# Mutating a nanobody against a DUF4890 domain-containing protein

The target is a DUF4890 domain-containing protein from Flavobacteriaceae: MKKLIFVIIICLSTTIQAQTDKNAQNVADKMTEVMDLSDTQSKKVFEMLSERNKERRELKAKYGSDKEGFKVEAKKVEQQFNKNLRNFVGNEKMKMWAKYRNELKVK

Our starting binder is a nanobody, numbered sequentially rather than by an antibody scheme: QVQLAETGGGLVQPGGARTLSCAASESTSDNYDMGWYRQAPGKPRELVAEIKFYGDIKYGDSLKGRFTISRDNAANTVNLQMNNLAPEDTALYYCNALSMGYKIPESYWGQGTQVTVSS

Structure prediction before any mutation:
């Protein structure tokens, strides 16, 4: 009885974490490639992206029909994430990421 | 995948005004930075205006407050109001969408709409 309940709880938790981790992992892999991050840096950036994504989902749930409230709070989340990322990887690597994103907006 | 279609180009007299519209094939309000770019003959493509998914706006340095970007979420459009047009504004104007959600950034472009200001 207790062993069966324990297995069910683990399966549900793993499924939710795997979906969230997949998106953050894909972006962390791209940042690692573009910014030439070490394995240790890549793992930390994945954690930062996962937290940003969690915060953004919580904001969307809280402000679902209030698009202006969502935009104000989502801006704060993005600004704090970018500040933390810059502090962690440094200005040079942040410029490499910005260059990659800008190249997507040029022919 | 987002498809973009620009409208509103054409011939305009100096000092005139025009509104360009960019229709998106799906909602862009929550996950896309949207922008207008232009390319004049013999010149590189340049930023005209960008509106972030969280609402902040940035304009190109050369526009001197004559242009205004806005987003109409109900119509899935991003509009560019251009005032006091001059011959130097003659260009092919492009709409851009850059995905900024949970996935890797990807960029989508329209085919462009020509604005020609007679000298």
């Amino acid at each position: 009885m207790k062993k069966l309940i324990f297995v069910i709880i683990i399966c549900l938790s793993t499924t939710i974490q795997a979906q969230t981790d997949k998106n953050a992992q894909n972006v962390a892999d791209k940042m690692t490639e573009v910014m030439d991050l070490s394995d240790t840096q890549s793992k930390k950036v994945f954690e930062m992206l996962s937290e940003r994504n969690k915060e953004r989902r919580e904001l969307k749930a809280k402000y679902g029909s209030d698009k202006e409230g969502f935009k104000v709070e989502a801006k704060k989340v993005e600004q704090q994430f970018n500040k933390n990322l810059r502090n962690f990887v440094g200005n040079e690597k942040m410029k490499m990421w910005a260059k990659y994103r800008n190249e997507l907006k040029v022919k | 995948q987002v498809q973009l279609a620009e409208t509103g180009g054409g011939l305009v007299q100096p000092g005139g005004a025009r509104t360009l519209s960019c229709a998106a094939s799906e909602s862009t309000s929550d996950n896309y930075d949207m922008g207008w770019y232009r390319q004049a003959p013999g010149k590189p493509r340049e930023l005209v205006a960008e509106i972030k998914f969280y609402g902040d706006i940035k304009y190109g340095d050369s526009l001197k407050g004559r242009f205004t970007i806005s987003r109409d979420n109900a119509a899935n459009t991003v509009n560019l109001q251009m005032n006091n047009l001059a011959p130097e504004d003659t260009a092919l104007y492009y709409c851009n969408a850059l995905s900024m959600g949970y996935k890797i950034p990807e960029s989508y472009w329209g085919q462009g709409t020509q604005v020609t200001v007679s000298s």

All the structures and outcomes here are computed predictions, and none has been checked by experiment.

1. Introduced into the starting binder, our first reference, p.Tyr54Phe/p.Lys103Leu is a large predicted setback for binding. In the reference, Tyr54 of CDR2 rests against target Lys75 and Glu78, while Lys103 of CDR3 only grazes target Val27. The mutant cannot be placed reliably on the target, and we cannot tell which mutation is responsible.

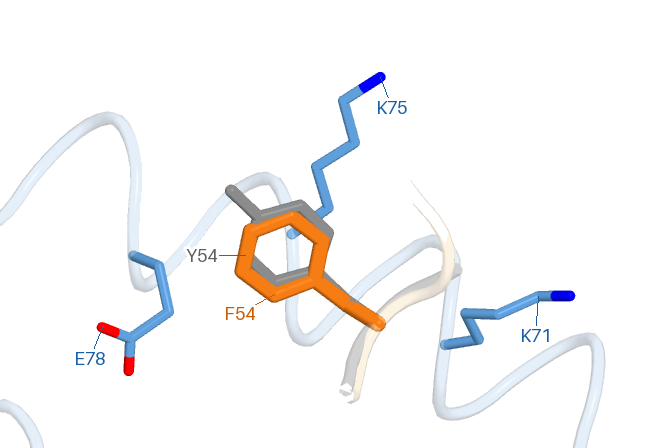
The binder's p.Tyr54Phe site, with the old side chain gray, the new one orange, and target Lys71, Lys75 and Glu78 blue. Each close-up shows one of several predicted models, with close polar atoms joined by dashes; the description keeps to bonds found in a majority of the models.

2. The single p.Lys103Leu mutant is predicted to bind far less avidly than the reference, and again no dependable binding geometry emerges. This mutation is therefore damaging by itself, though the lysine's faint contact with target Val27 does not explain why.

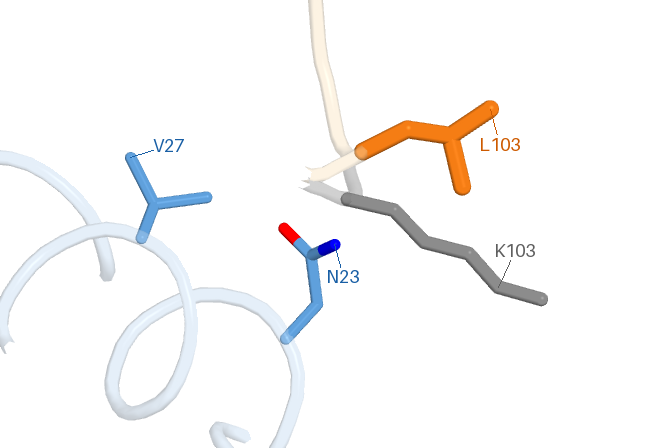
Binder p.Lys103Leu with target Asn23 and Val27.

3. The computed binding verdict on p.Glu50Gly, in CDR2, is steady. Binder Glu50 forms a salt bridge with target Lys105, whereas glycine makes no lasting contact. The bridge seems dispensable, perhaps because water competes well for both charges. We keep the reference.

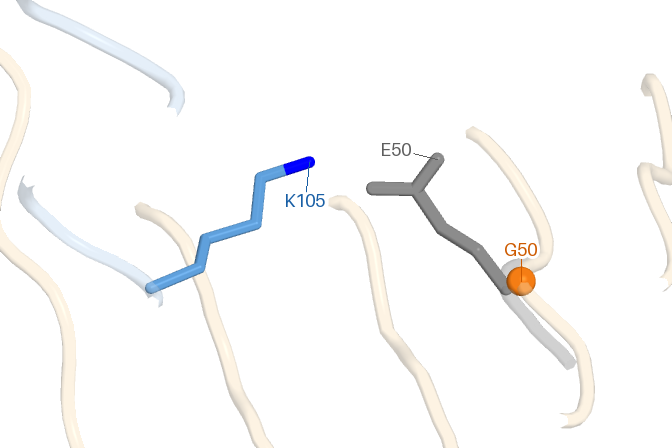
Binder p.Glu50Gly with target Lys105.

4. Introduced into CDR3, p.Leu98Ser/p.Ser107Asn is a predicted setback for binding. Binder Leu98 lies against target Leu104 and Lys105, and serine trades that packing for a hydrogen bond to the lysine. Binder Ser107 touches target Leu104 and hydrogen-bonds to its backbone, while asparagine merely brushes target Lys105. Either loss could matter.

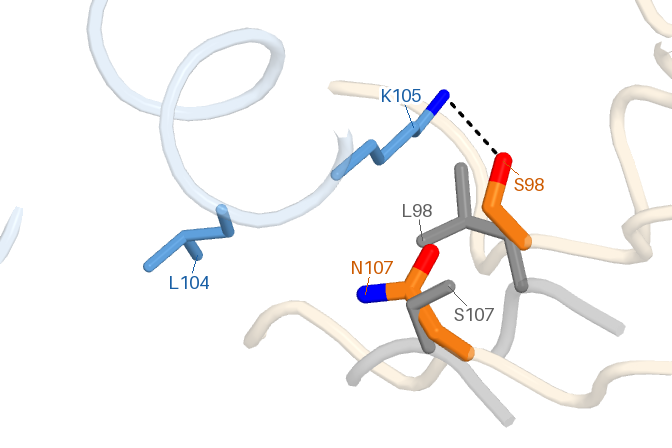
Binder p.Leu98Ser/p.Ser107Asn with target Leu104 and Lys105.

5. The p.Asn31Asp/p.Leu98Phe mutant is expected to bind more avidly, and becomes the reference. In CDR1, Asp31 replaces a hydrogen bond to target Arg56 with salt bridges to target Arg56 and Lys60. Binder Phe98 still covers target Leu104 and Lys105 and now reaches Arg101. An acid plausibly suits the basic patch, and a ring the hydrocarbon stems of those long side chains, but we cannot separate their contributions.

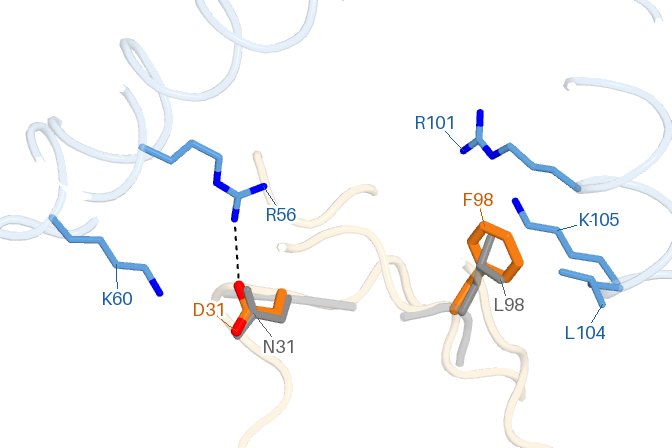
Binder p.Asn31Asp/p.Leu98Phe with target Arg56, Lys60, Arg101, Leu104 and Lys105.

6. In CDR3, p.Ile104Leu is a neutral change for predicted binding, so the reference stands. Both isomers sit against target Asn26, Val27 and Lys30, a surface that seems indifferent to where the side chain branches.

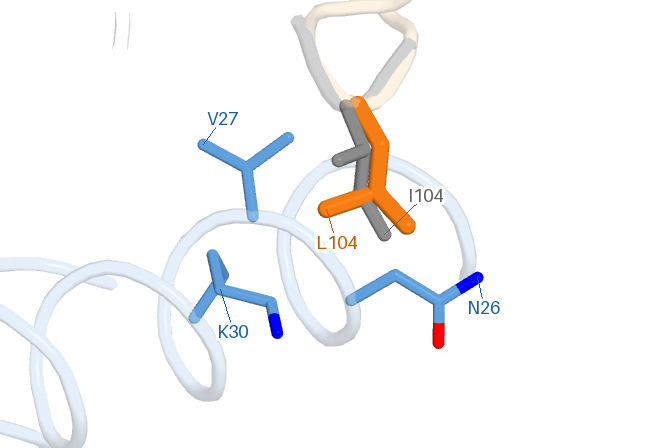
Binder p.Ile104Leu with target Asn26, Val27 and Lys30.

7. Our modelled binding verdict on p.Pro105Asp, also in CDR3, is greatly worsened. The proline nestles against target Trp97 and Arg101. Aspartate instead makes a salt bridge to target Lys30 and a hydrogen bond to target Tyr100, while neighbouring contacts shift and binder Ser107 loses its hydrogen bond. The new polar links apparently cannot replace proline's packing or its restraint on the loop.

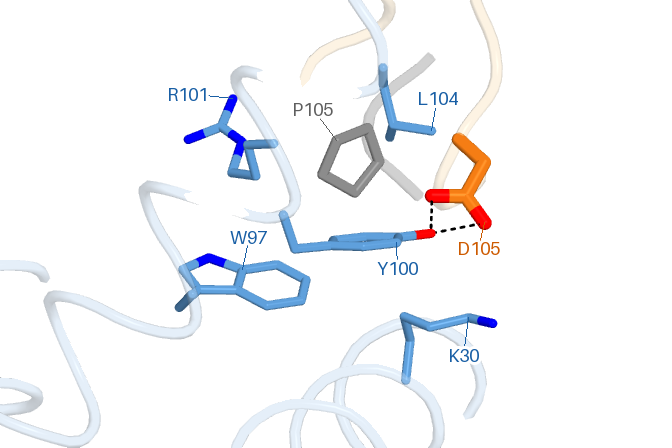
Binder p.Pro105Asp with target Lys30, Trp97, Tyr100 and Arg101.

8. Introduced into CDR3, p.Phe98Trp/p.Tyr102Ser is a large setback for predicted binding. Tryptophan meets the same target residues as phenylalanine. Binder Tyr102, however, spreads over target Asn23, Asn53, Arg56 and Arg57, and serine offers just a backbone hydrogen bond with Asn23. The lost ring is a natural suspect, but the bulkier tryptophan may also contribute.

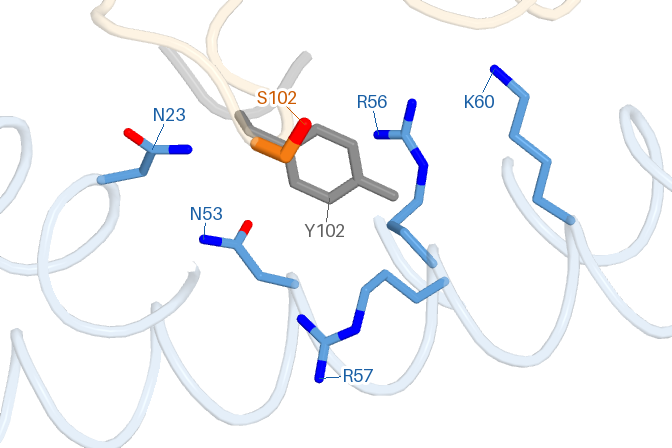
Binder p.Tyr102Ser with target Asn23, Asn53, Arg56 and Arg57.

9. The CDR3 mutant p.Met100Ala/p.Ile104Pro is predicted to bind more avidly, and we carry both mutations forward. Binder Met100 only skims target Arg56 and Arg101, whereas alanine makes a backbone hydrogen bond with Arg56. Binder Pro104 holds on to target Asn26 and Val27 but leaves Lys30. Elsewhere, binder Pro105 gains target Tyr100, and binder Asp31 loses its bridge to target Arg56. A trimmer, stiffer loop may fit better, though neither mutation is tested alone.

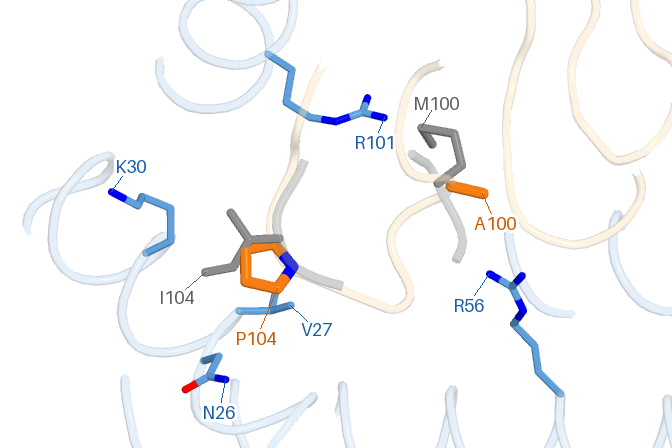
Binder p.Met100Ala/p.Ile104Pro with target Asn26, Val27, Lys30, Arg56 and Arg101.

10. The computed binding verdict on p.Lys103Leu in this new reference is worsened. Lysine grazes target Val27, leucine grazes target Asn23 and Val27, and the bridge from binder Asp31 to target Arg56 even returns. The contacts leave this loss unexplained.

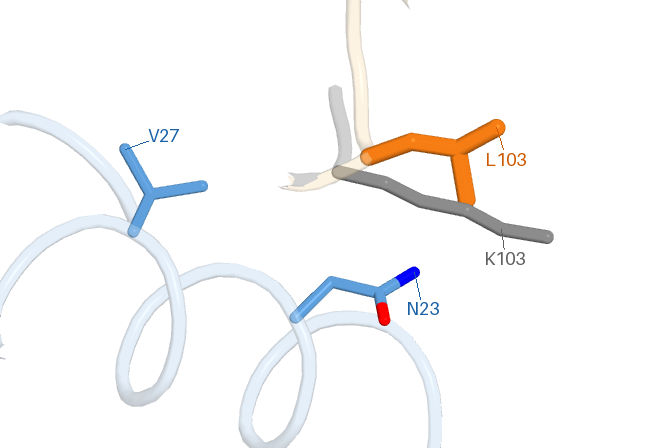
Binder p.Lys103Leu beside target Asn23 and Val27.

11. Introduced into CDR3, p.Ser99Thr is a predicted improvement for binding, and gives us a new reference. Serine hardly reaches target Arg101, and threonine has no persistent target contact, so the interface offers no explanation. The branched side chain might help shape the loop.

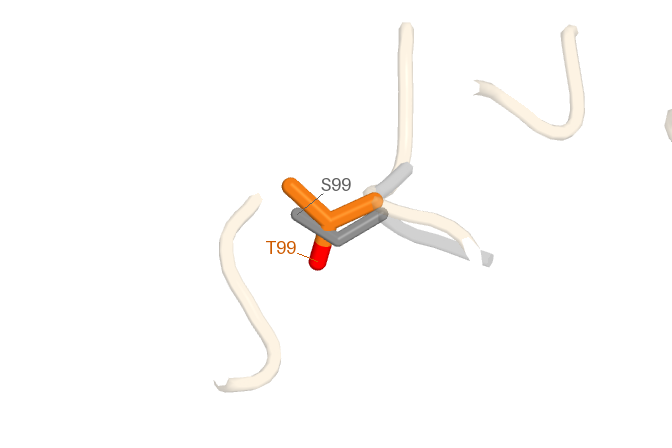
Binder p.Ser99Thr, with no target residue near enough to draw.

12. The p.Tyr102Phe/p.Lys103Gly mutant is expected to bind less avidly than the reference, where binder Tyr102 now leans only on target Arg56. Phenylalanine settles elsewhere, among target Met31, Arg52, Phe81, Asn82 and Leu85, with a backbone hydrogen bond to Glu78. Glycine, like the lysine, makes only glancing contact. Binder Asp30 and Tyr54 lose packing against target Lys60 and Lys71, respectively, so the rearrangement may cost more than it gains.

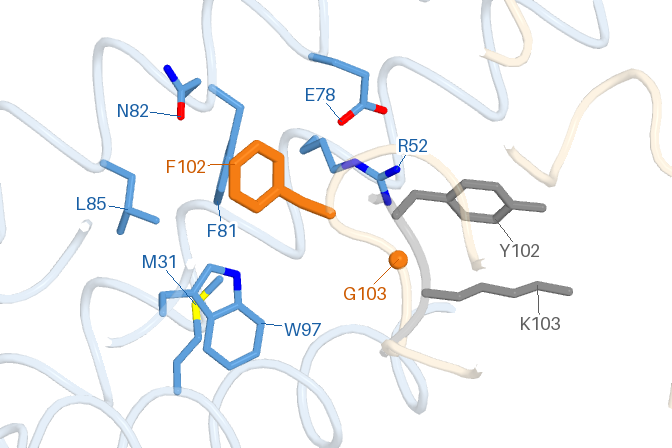
Binder p.Tyr102Phe/p.Lys103Gly, the old binder overlaid on the new pose, with target Met31, Arg52, Glu78, Phe81, Asn82 and Leu85.

13. For p.Ser107Tyr, the predicted binding verdict is worsened. Tyrosine lies against target Leu104 and Lys105 but gives up serine's hydrogen bond to the target backbone. Binder Phe98 loses target Leu104, and framework Tyr37 loses target Lys105 and Val106, suggesting that the large ring crowds out its neighbours.

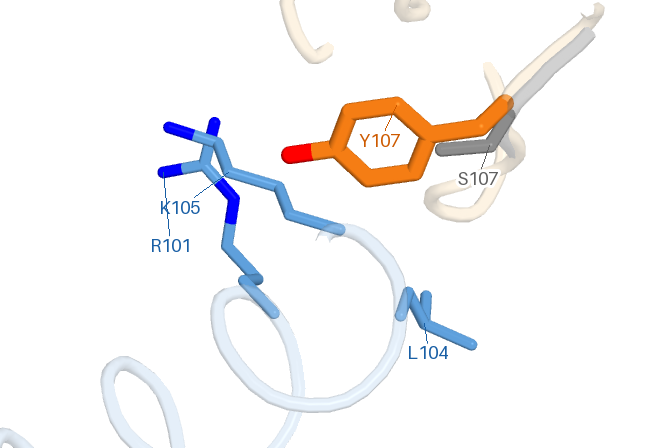
Binder p.Ser107Tyr with target Arg101, Leu104 and Lys105.

14. Introduced at the same position, p.Ser107Thr is a setback for modelled binding. Threonine keeps a hydroxyl, yet loses the hydrogen bond to target Leu104 and scarcely meets that residue. Even an extra methyl group may be awkward here.

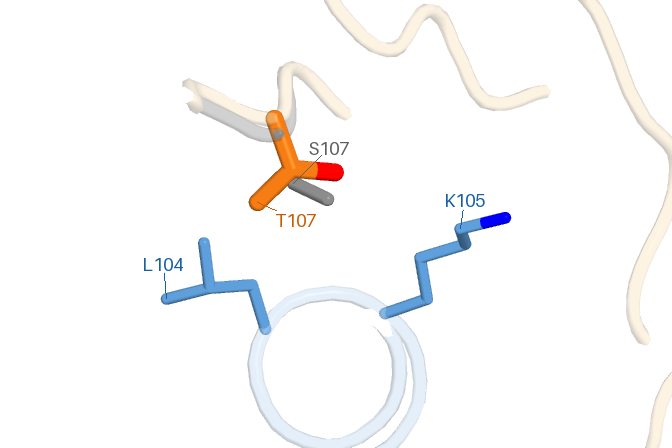
Binder p.Ser107Thr with target Leu104 and Lys105.

15. The p.Tyr102Gln/p.Lys103Leu mutant is predicted to bind less avidly than the reference. Glutamine exchanges the ring's contact with target Arg56 for target Asn23 and Asn53, while leucine, like lysine, just brushes target Asn23 and Val27. Since the leucine is harmful alone in earlier references, we cannot pin this on the glutamine.

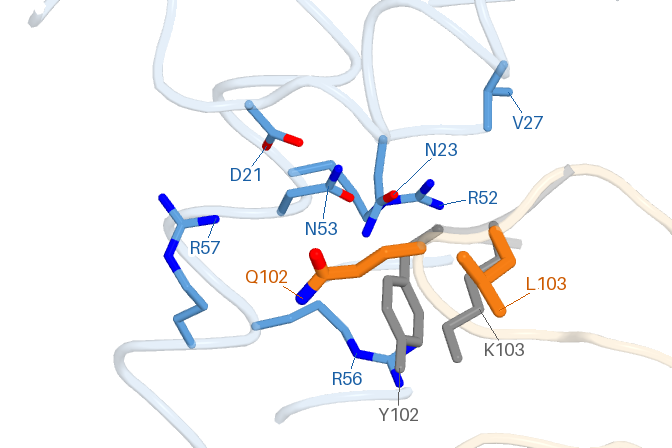
Binder p.Tyr102Gln/p.Lys103Leu with target Asn23, Val27, Asn53 and Arg56.

16. The computed binding verdict on p.Asp30Gln/p.Ser107Ala is steady, and the reference stays. In CDR1, glutamine drops the salt bridges to target Lys60 and Lys67, but keeps the backbone hydrogen bond with Arg56 and the packing against Lys60 and Phe70. Alanine loses the hydrogen bond to target Leu104. Unless the mutations offset each other, charge seems optional at binder position 30, and smallness may matter more than the hydroxyl at 107.

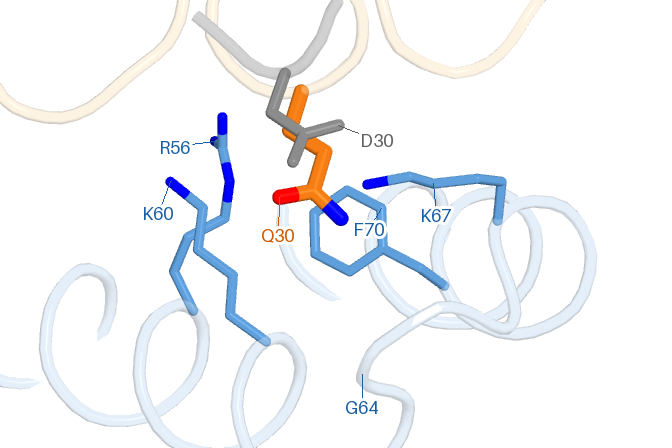
Binder p.Asp30Gln with target Arg56, Lys60, Lys67 and Phe70.

17. Introduced alone, p.Tyr102Phe is neutral for predicted binding and is not kept. Either ring rests on target Arg56, so the hydroxyl appears unnecessary. That points to the glycine, alone or in combination, as the trouble in mutant 12.

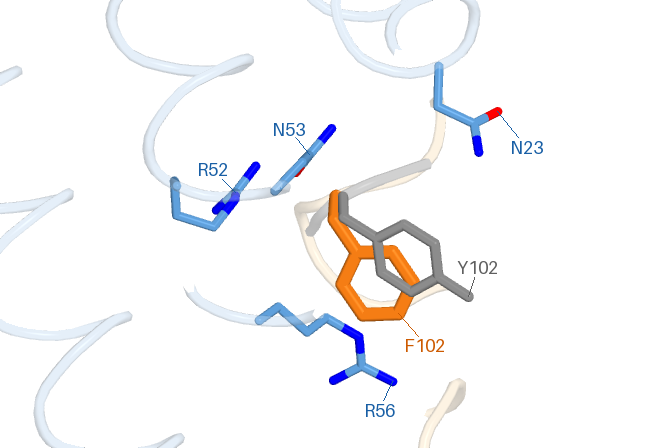
Binder p.Tyr102Phe with target Asn23, Arg52, Asn53 and Arg56.

18. The p.Ser107Met mutant is expected to bind far less avidly than the reference. Methionine swaps the hydrogen bond to target Leu104 for contact with target Lys105, which framework Trp109 now loses. Binder Tyr37 also loses target Val106, and binder Asp30 its bridge to target Lys67. Again, bulk here seems to displace other contacts.

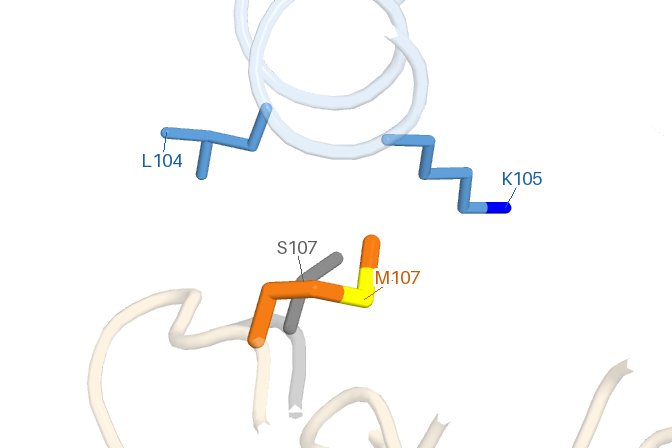
Binder p.Ser107Met with target Leu104 and Lys105.

Our best design is therefore mutant 11, carrying p.Asn31Asp/p.Leu98Phe/p.Ser99Thr/p.Met100Ala/p.Ile104Pro. Its interface is confidently modelled, and it is predicted to bind far better than the start.

Here is its sequence: QVQLAETGGGLVQPGGARTLSCAASESTSDDYDMGWYRQAPGKPRELVAEIKFYGDIKYGDSLKGRFTISRDNAANTVNLQMNNLAPEDTALYYCNAFTAGYKPPESYWGQGTQVTVSS

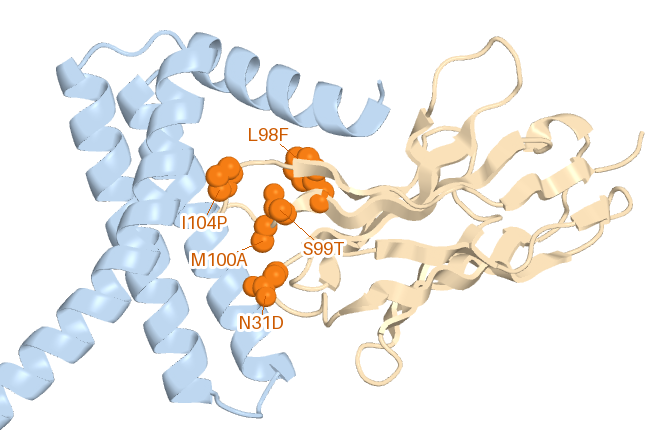
The whole final complex, target pale blue and binder pale orange, with side chains that differ from the start as orange spheres.

So what does this target want? Its helical binding surface is rich in lysine and arginine, yet the predictions favor close packing more consistently than salt bridges. They favor binder Phe98 against target Arg101, Leu104 and Lys105, in combination with an acidic binder Asp31 near target Arg56. They favor an aromatic ring at binder position 102, also on that arginine, and proline at 105 against target Trp97, Tyr100 and Arg101. Around these, CDR2 Phe53, Tyr54 and Asp56 meet the target near Lys75 and Glu78, and framework Tyr37 and Trp109 meet target Lys105, though none is tested alone.

Within CDR3, the predictions also favor Thr99, the pairing of Ala100 with Pro104, and keeping Lys103 despite its slight contact. They argue against leucine at binder position 103, aspartate at 105, and side chains larger than serine at 107.